Changes to an antibody against a biotin attachment protein

The target is a biotin attachment protein from Actinomycetota, possibly one domain of it: MAVVDVTLPKWGMTMQEGTVQGWLKQVGDPVAEGDAIAEVETEKAIAEVEAPVGGTLVELLVEGGTTVDVGTVIARIEESA

The starting antibody Fv, numbered sequentially along each chain: VH: QVQLVQSGAEVKKPGSSVKVSCKASGGPIINLYISWVRQAPGQGLEWMGWIVGRTGRTNYAQKFQGRVIITADESSNTAYMELNSLKSEDTAVYYCAKIAKVKEDGHPTILVLFFDIWGQGTMVTVSS VL: DIVLTQTPLSLPVSLGDQASISCRSSQSSDDPAFPLYAHWYLQKPGQSPKLLIYKTSNRASGVPDRFSGSGSGTDFTLKISRVEAEDLGVYFCSQLGDGLPFTFGAGTKLELK

Computed backbone of the complex, before any changes:
Amino acid sequence: MAVVDVTLPKWGMTMQEGTVQGWLKQVGDPVAEGDAIAEVETEKAIAEVEAPVGGTLVELLVEGGTTVDVGTVIARIEESA
Amino acid sequence: QVQLVQSGAEVKKPGSSVKVSCKASGGPIINLYISWVRQAPGQGLEWMGWIVGRTGRTNYAQKFQGRVIITADESSNTAYMELNSLKSEDTAVYYCAKIAKVKEDGHPTILVLFFDIWGQGTMVTVSS
Amino acid sequence: DIVLTQTPLSLPVSLGDQASISCRSSQSSDDPAFPLYAHWYLQKPGQSPKLLIYKTSNRASGVPDRFSGSGSGTDFTLKISRVEAEDLGVYFCSQLGDGLPFTFGAGTKLELK
């Protein structure tokens, strides 16, 4: 089994941080690659974080309303075989 | 479809506070972003702030920072806007409005935000 | 903050006329990941505002096809091909620019001659 980190993406050239506004999936939920799993507020816009792989969402590492840096691991997915 | 119903008109004295309610139906408030927008008589629209229903996180326009408090209550499915230290220039109709989110064409994870559903408005009159 | 300048502020028409309303933004986007859009609302007399056009050119549900929006950069336009009595009221453009806050134009009152 592989556990894949989901990191806060960089959406804009100057983006350094974002605030997780809310989770669209819960721990234990199945996800497909490309599914929206979080909404993130950046300085300029709201954006969706997509699952990088299909599998099961196993961890949420950032509480809603928390600001983190680009590249921070915010969730983990156990990849399906 | 979501609907927003606001509390009734209020007459207030300068220096007091007002709390306007905005009850959502047709969907849970925790899935909504609710904005408050006001309109002085004969004037345009002015965004005051919003709340993220799921987290309770708020953002306020600089003009209202320190005087406005926006909250949401999941159990009653209702958002509230409280404006403190009222002045005569705060006389206005106060609207709650739901944020709609659609994907940006060129960057499909970026969301474009606008107001798709408005409450009926609440007249707040501040006079001596 | 973005300033949206609407022209004209008052637009007297006869029923059946074409109407055109301009909204000019004080800013354009300097990041291609975050293009700017205009949104349009109609406030009929005694009513709350209602969405007409979102994301510059998309009609909201139930909005007749006589309404169209266009524009890019800093210049946005709302057109009504044939004005009907139910179209009278005040039209506002709006933008979420380079982050919060949302801003609105001053409004354009569409009224009978």

All structures and binding outcomes here come from computation, and none has been measured.

The first step puts valine in place of heavy Leu111, in CDR-H3. The leucine packs against target Ile46 and Glu48 and pairs its backbone with Ile46. It seems from the prediction that valine is highly unfavorable to binding, so the starting design stays the parent. No reliable bound arrangement emerges. A shorter side chain that branches near the backbone probably cannot fill leucine's space.

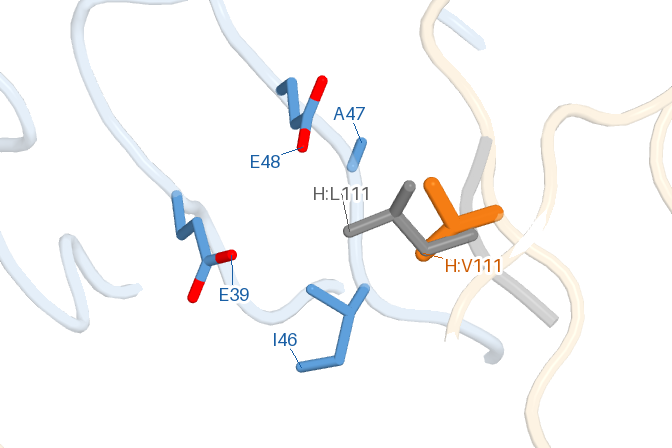
Valine (orange) in place of heavy Leu111 (gray), with target Glu39, Ile46, Ala47 and Glu48 (blue). These views use one predicted model apiece and draw its polar contacts as dashes; the text goes by what most predictions agree on, which may be fewer bonds.

Next comes threonine in place of heavy Val52, a CDR-H2 residue resting on target Gln21. With this change, the modelled antibody may well bind much as before, and the parent stands. Threonine only grazes Gln21, suggesting that this contact matters little. Elsewhere, heavy Asn59 gains a hydrogen bond to target Glu41, while light Asp30 loses its salt bridge to target Lys44.

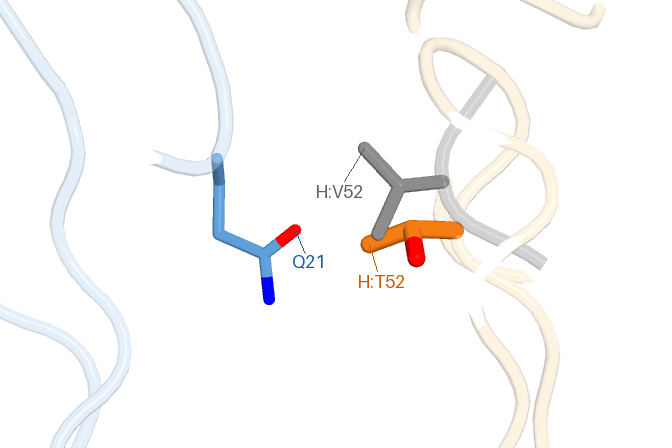
Threonine in place of heavy Val52, beside target Gln21.

Asparagine goes in place of both heavy Lys101, which salt-bridges target Glu39, and heavy Thr109, which touches target Trp11 and Glu50 and pairs its backbone with Glu48. The prediction: a worse binder, not kept. Asn109 retains the pairing and adds hydrogen bonds, but Asn101 has no lasting contact. Losing the positive charge beside Glu39 is a plausible cause, though the changes are not separated.

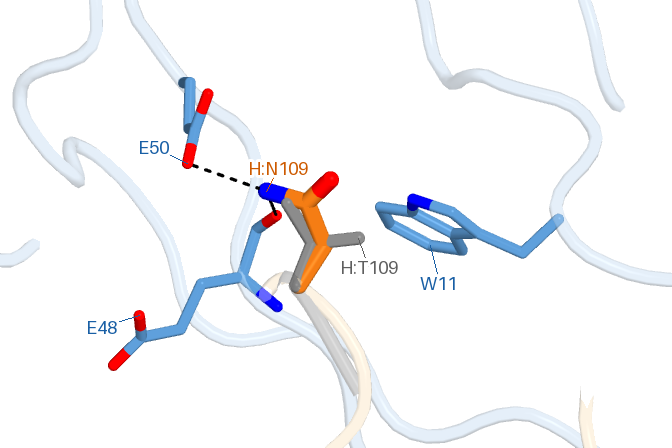
Asparagine in place of heavy Thr109, with target Trp11, Glu48 and Glu50.

This step puts glutamate in place of heavy Val102, which has no stable target contact, and serine in place of light Asp98, which salt-bridges target Lys44. The pair seems inconsequential for predicted binding and is set aside. Glu102 makes no contact either, and Ser98 still leans on Lys44, so that salt bridge appears dispensable.

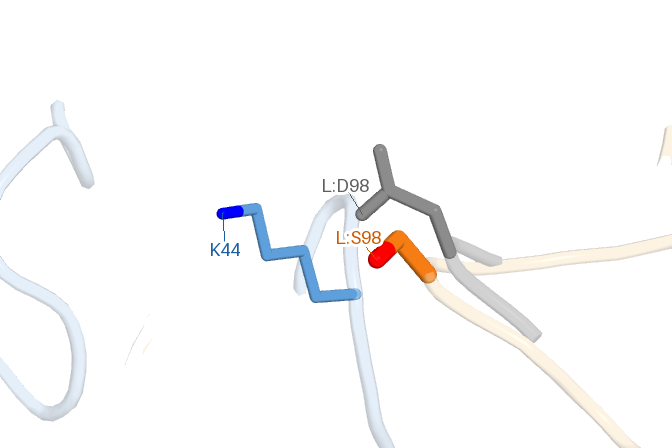
Serine in place of light Asp98, beside target Lys44.

Now arginine goes in place of heavy Lys101, the partner of target Glu39, and alanine in place of heavy Leu111, which lies on target Ile46 and Glu48. The modelled antibody may well bind far less avidly, and the parent stays. The complex has no dependable arrangement. Given the valine result, trimming Leu111 is the likelier cause, leaving arginine's effect unknown.

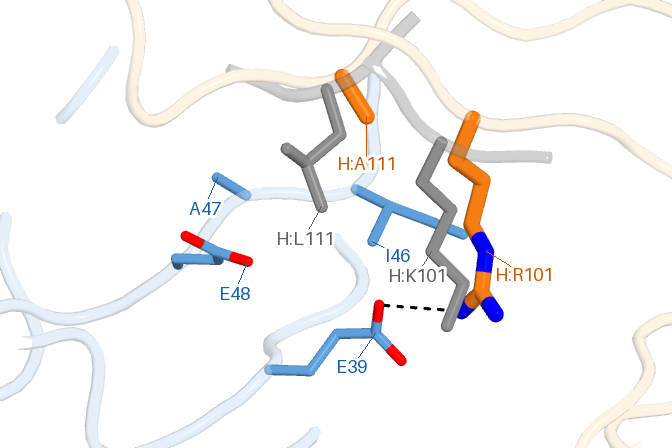
Alanine in place of heavy Leu111 and arginine in place of heavy Lys101, with target Glu39, Ile46 and Glu48.

Glutamine in place of heavy Arg57 comes with asparagine in place of light Asp31. The arginine lies on target Thr19 and salt-bridges Glu41; the aspartate hydrogen-bonds to the target backbone at Met13. The computed result: a worse binder, discarded. Gln57 bonds to target Gln21 instead, and Asn31 only brushes Gly12 and Met13. New contacts elsewhere apparently fail to make up for the lost ones.

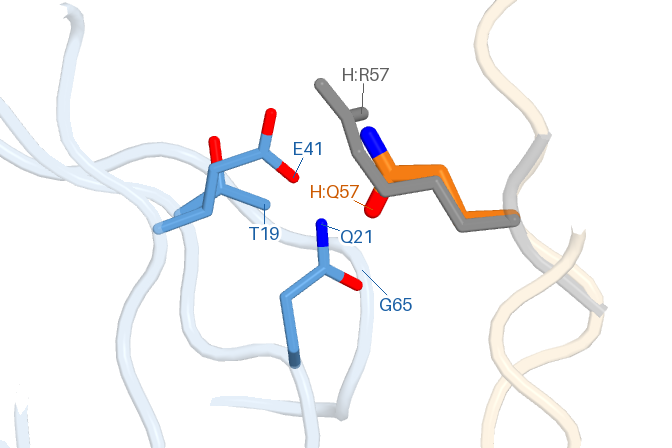
Glutamine in place of heavy Arg57, with target Thr19, Gln21 and Glu41.

Next is glycine in place of heavy Thr109, which hydrogen-bonds to target Trp11, packs on Glu50 and pairs its backbone with Glu48. The change seems favorable to predicted binding, and this design becomes the parent. Only the backbone pairing remains, while heavy Tyr33 gains packing on target Glu39. Glycine's flexibility and small size may let CDR-H3 settle better against the target strand.

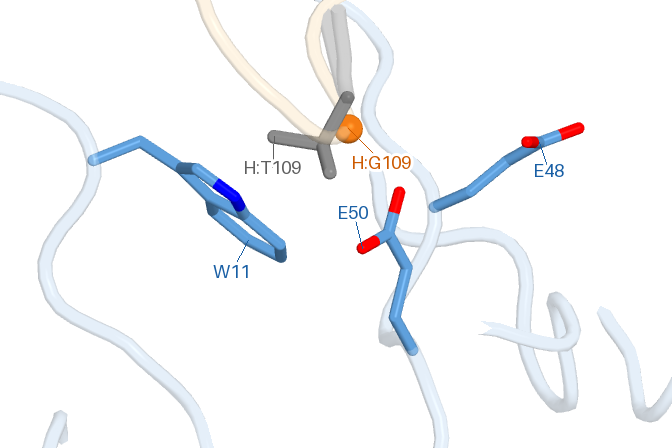
Glycine in place of heavy Thr109, with target Trp11, Glu48 and Glu50.

Asparagine goes in place of heavy Tyr33, which hydrogen-bonds to target Glu39 and packs on it and Ile46, and glutamine in place of heavy Thr55, which touches target Gln21 and Gly64. With these, the modelled antibody may well bind less avidly, so the parent stays. Asn33 scarcely reaches Ile46, and Gln55 lies on target Gly64 and Gly65. The likely cost is losing tyrosine's ring and hydroxyl.

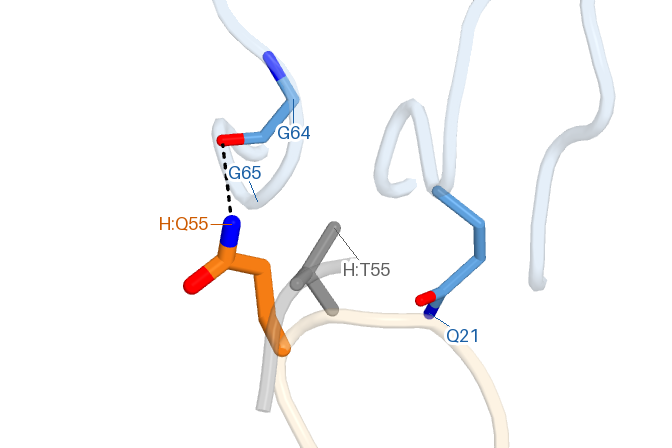
Glutamine in place of heavy Thr55, with target Gln21, Gly64 and Gly65.

This step puts aspartate in place of light Leu36 in CDR-L1 and lysine in place of light Pro101 in CDR-L3. Neither old residue holds a target contact. The prediction: a better binder, and the new parent. The new residues make no steady contact either, but the heavy Pro108 backbone gains a hydrogen bond to target Trp11, and heavy Ile110 meets Ala45 on the target. The contacts do not clearly explain the gain; the loops may be shifting.

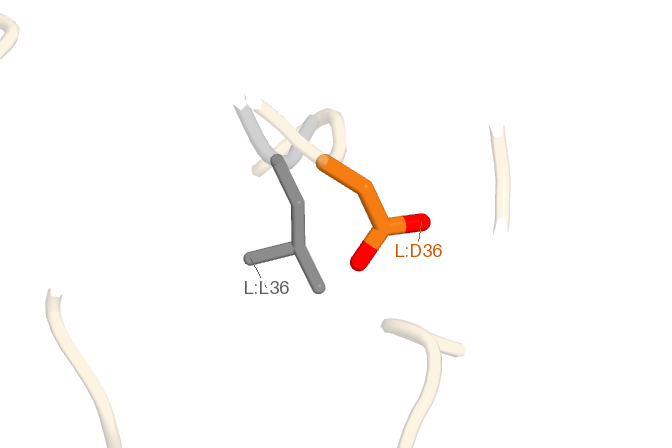
Aspartate in place of light Leu36, with no target residue near enough to draw.

Leucine in place of heavy Tyr33, which contacts target Glu39 and Ile46, comes with methionine in place of light Leu100, which covers target Glu41 and Glu43 through Ile46. The pair seems unfavorable to predicted binding and is dropped. Met100 keeps most of that packing, but Leu33 touches only target Gln21. Leucine cannot hydrogen-bond to Glu39, which again points toward the tyrosine without isolating it.

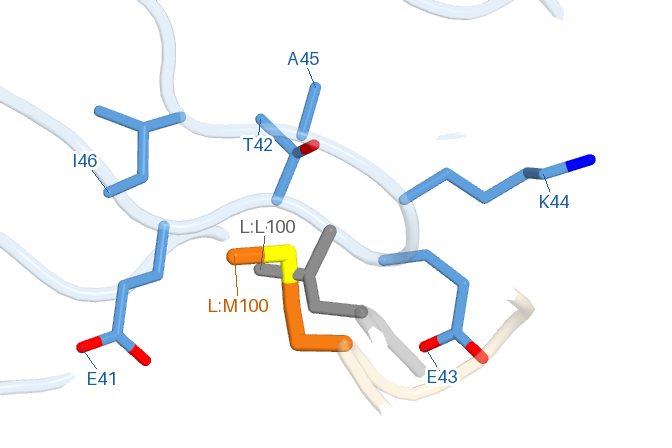
Methionine in place of light Leu100, along target Glu41 through Ile46.

Serine goes in place of heavy Glu104, which has no lasting target contact, and valine in place of heavy Ile110, which packs on target Trp11 and Ala45. With both, the modelled antibody may well bind more avidly, and it becomes the parent. Ser104 makes no contact, Val110 keeps Trp11, and heavy His107 joins it there. A snugger fit or less negative charge near an acidic target could be responsible.

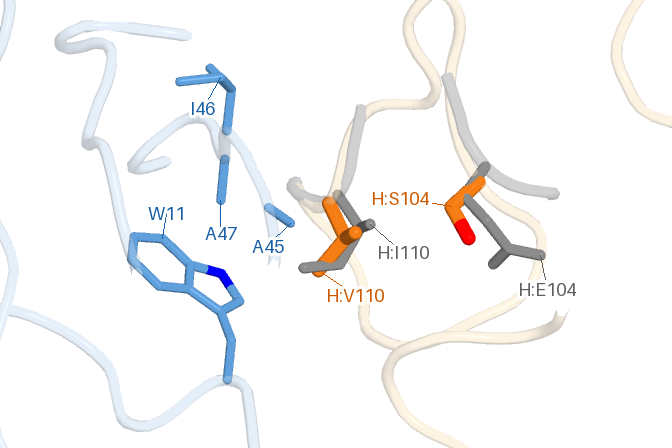
Valine in place of heavy Ile110 and serine in place of heavy Glu104, with target Trp11 and Ala45.

Next come isoleucine in place of heavy Gly109, backbone-paired with target Glu48, and alanine in place of heavy Val110, which rests on target Trp11. The computed result: a far worse binder, not kept. Ile109 touches Trp11 but loses the pairing, and heavy Ala110, His107 and Pro108 all lose hold of Trp11. Added bulk beside reduced packing probably displaces the loop.

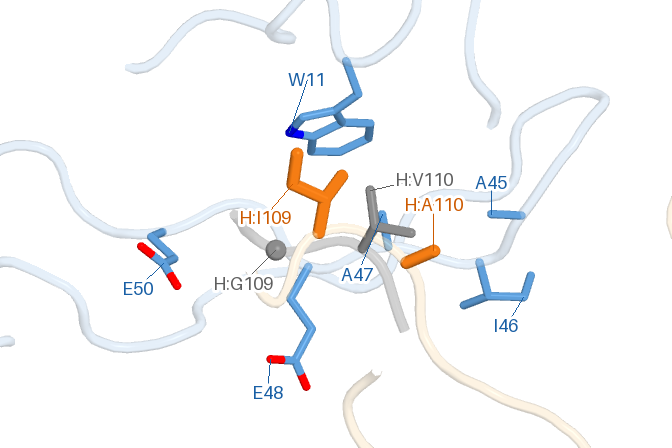
Isoleucine in place of heavy Gly109 and alanine in place of heavy Val110, with target Trp11 and Glu48.

Threonine goes in place of both heavy Val52, now just grazing target Gln21, and light Asp31, which packs on target Gly12 and Met13 and bonds to the Met13 backbone. This seems unfavorable to predicted binding, and the parent stands. Thr52 still grazes Gln21, while Thr31 loses contact. Since Thr52 alone was neutral in an earlier parent, losing Asp31 is the likelier cause.

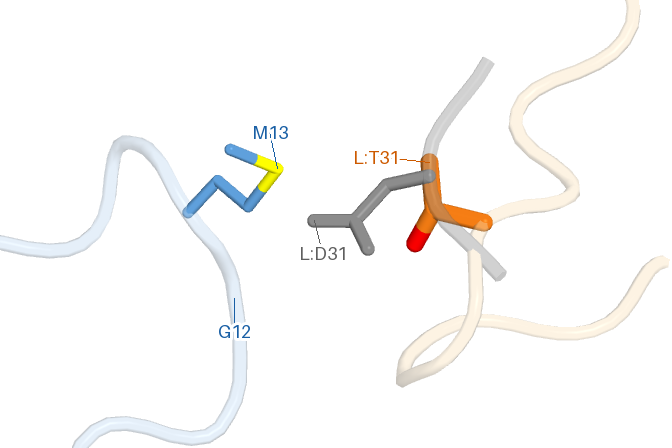
Threonine in place of light Asp31, with target Gly12 and Met13.

Phenylalanine in place of heavy Leu111, on target Ile46 and Glu48, comes with glycine in place of light Asp31, on target Gly12 and Met13. The modelled antibody may well bind far less avidly, and both are dropped. Phe111 keeps leucine's contacts and adds target Ala47, but heavy Tyr33 loses Ile46 and Gly31 holds nothing. The ring may crowd the site, compounding the loss of Asp31.

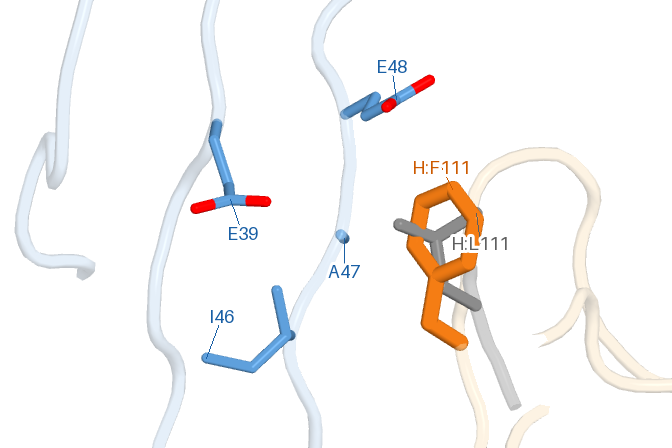
Phenylalanine in place of heavy Leu111, with target Ile46, Ala47 and Glu48.

This step puts isoleucine in place of heavy Leu113, which packs against target Ile46. The prediction: essentially no change in binding, so the parent stays. Isoleucine keeps that contact, although light Leu100 loses its own with Ile46. Either aliphatic shape appears to fit.

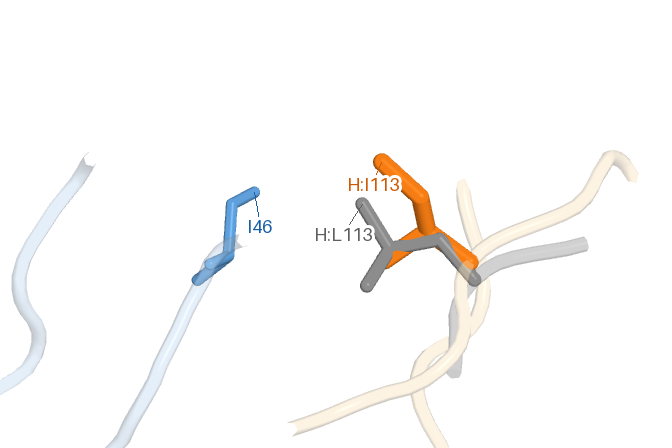
Isoleucine in place of heavy Leu113, beside target Ile46.

Serine goes in place of heavy His107, which lies on target Trp11, and alanine in place of light Gly99, whose backbone bonds to target Glu43. The pair seems inconsequential for predicted binding and is not carried forward. Ser107 still touches Trp11 and bonds to its backbone, and Ala99 preserves the bonds to Glu43, which probably explains the tolerance.

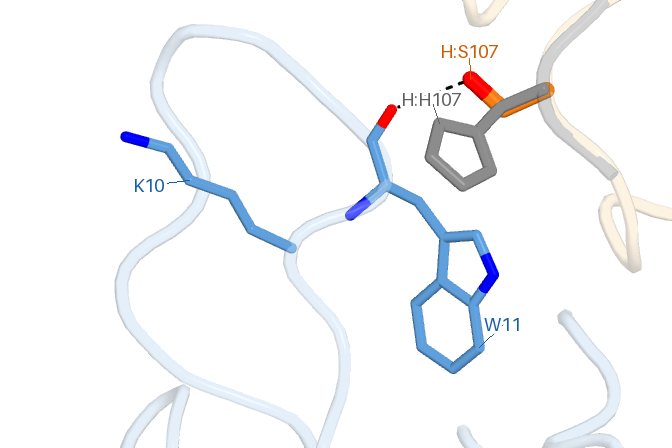
Serine in place of heavy His107, with target Lys10 and Trp11.

Asparagine in place of heavy Thr55, now barely reaching target Gln21, comes with tyrosine in place of heavy Leu111, on target Ile46 and Glu48. With these, the modelled antibody may well bind less avidly, and the parent stands. Asn55 hydrogen-bonds to Gln21 and Tyr111 to Glu48, but the tyrosine keeps only its backbone link to Ile46. The polar gains apparently do not replace leucine's hydrophobic packing.

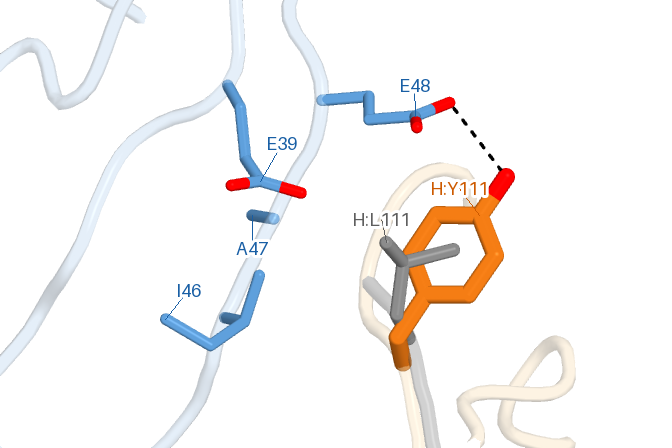
Tyrosine in place of heavy Leu111, with target Ile46, Ala47 and Glu48.

The best design carries heavy Ser104, Gly109 and Val110 with light Asp36 and Lys101. It is predicted to bind far better than the start, with a confidently modelled interface: VH: QVQLVQSGAEVKKPGSSVKVSCKASGGPIINLYISWVRQAPGQGLEWMGWIVGRTGRTNYAQKFQGRVIITADESSNTAYMELNSLKSEDTAVYYCAKIAKVKSDGHPGVLVLFFDIWGQGTMVTVSS VL: DIVLTQTPLSLPVSLGDQASISCRSSQSSDDPAFPDYAHWYLQKPGQSPKLLIYKTSNRASGVPDRFSGSGSGTDFTLKISRVEAEDLGVYFCSQLGDGLKFTFGAGTKLELK

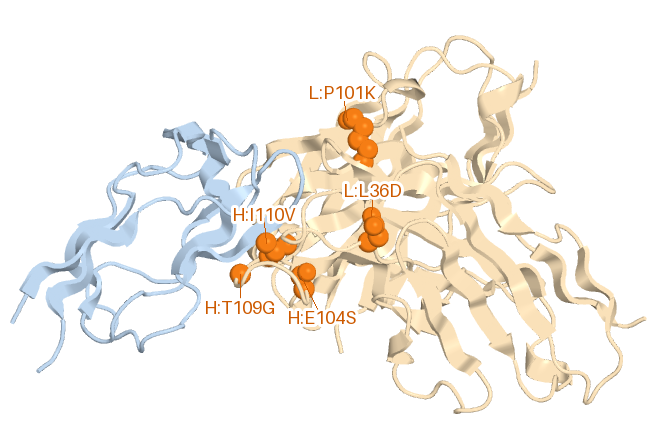
The final complex, with the target pale blue, the antibody pale orange and side chains that differ from the start as orange spheres.

For this target, the predictions favor a CDR-H3 that pairs its backbone with target Ile46 and Glu48, with glycine at heavy 109, leucine at heavy 111 and a modest hydrophobic residue such as valine at heavy 110 against target Trp11. Heavy 113 accepts leucine or isoleucine. Around this core, they favor keeping heavy Tyr33 and Lys101 at target Glu39, heavy Arg57 at target Glu41 and light Asp31 at target Met13, though these were changed only in pairs. Light Phe34, never varied, and light Gly99 and Leu100 cover the target loops around Trp11 and Lys44. Heavy 52 and 107 and light 98 appear tolerant. The predictions argue against shrinking heavy Leu111, and less cleanly against an aromatic ring there, bulk at heavy 109, or trading hydrophobic packing and the salt bridges to target glutamates for extra hydrogen bonds.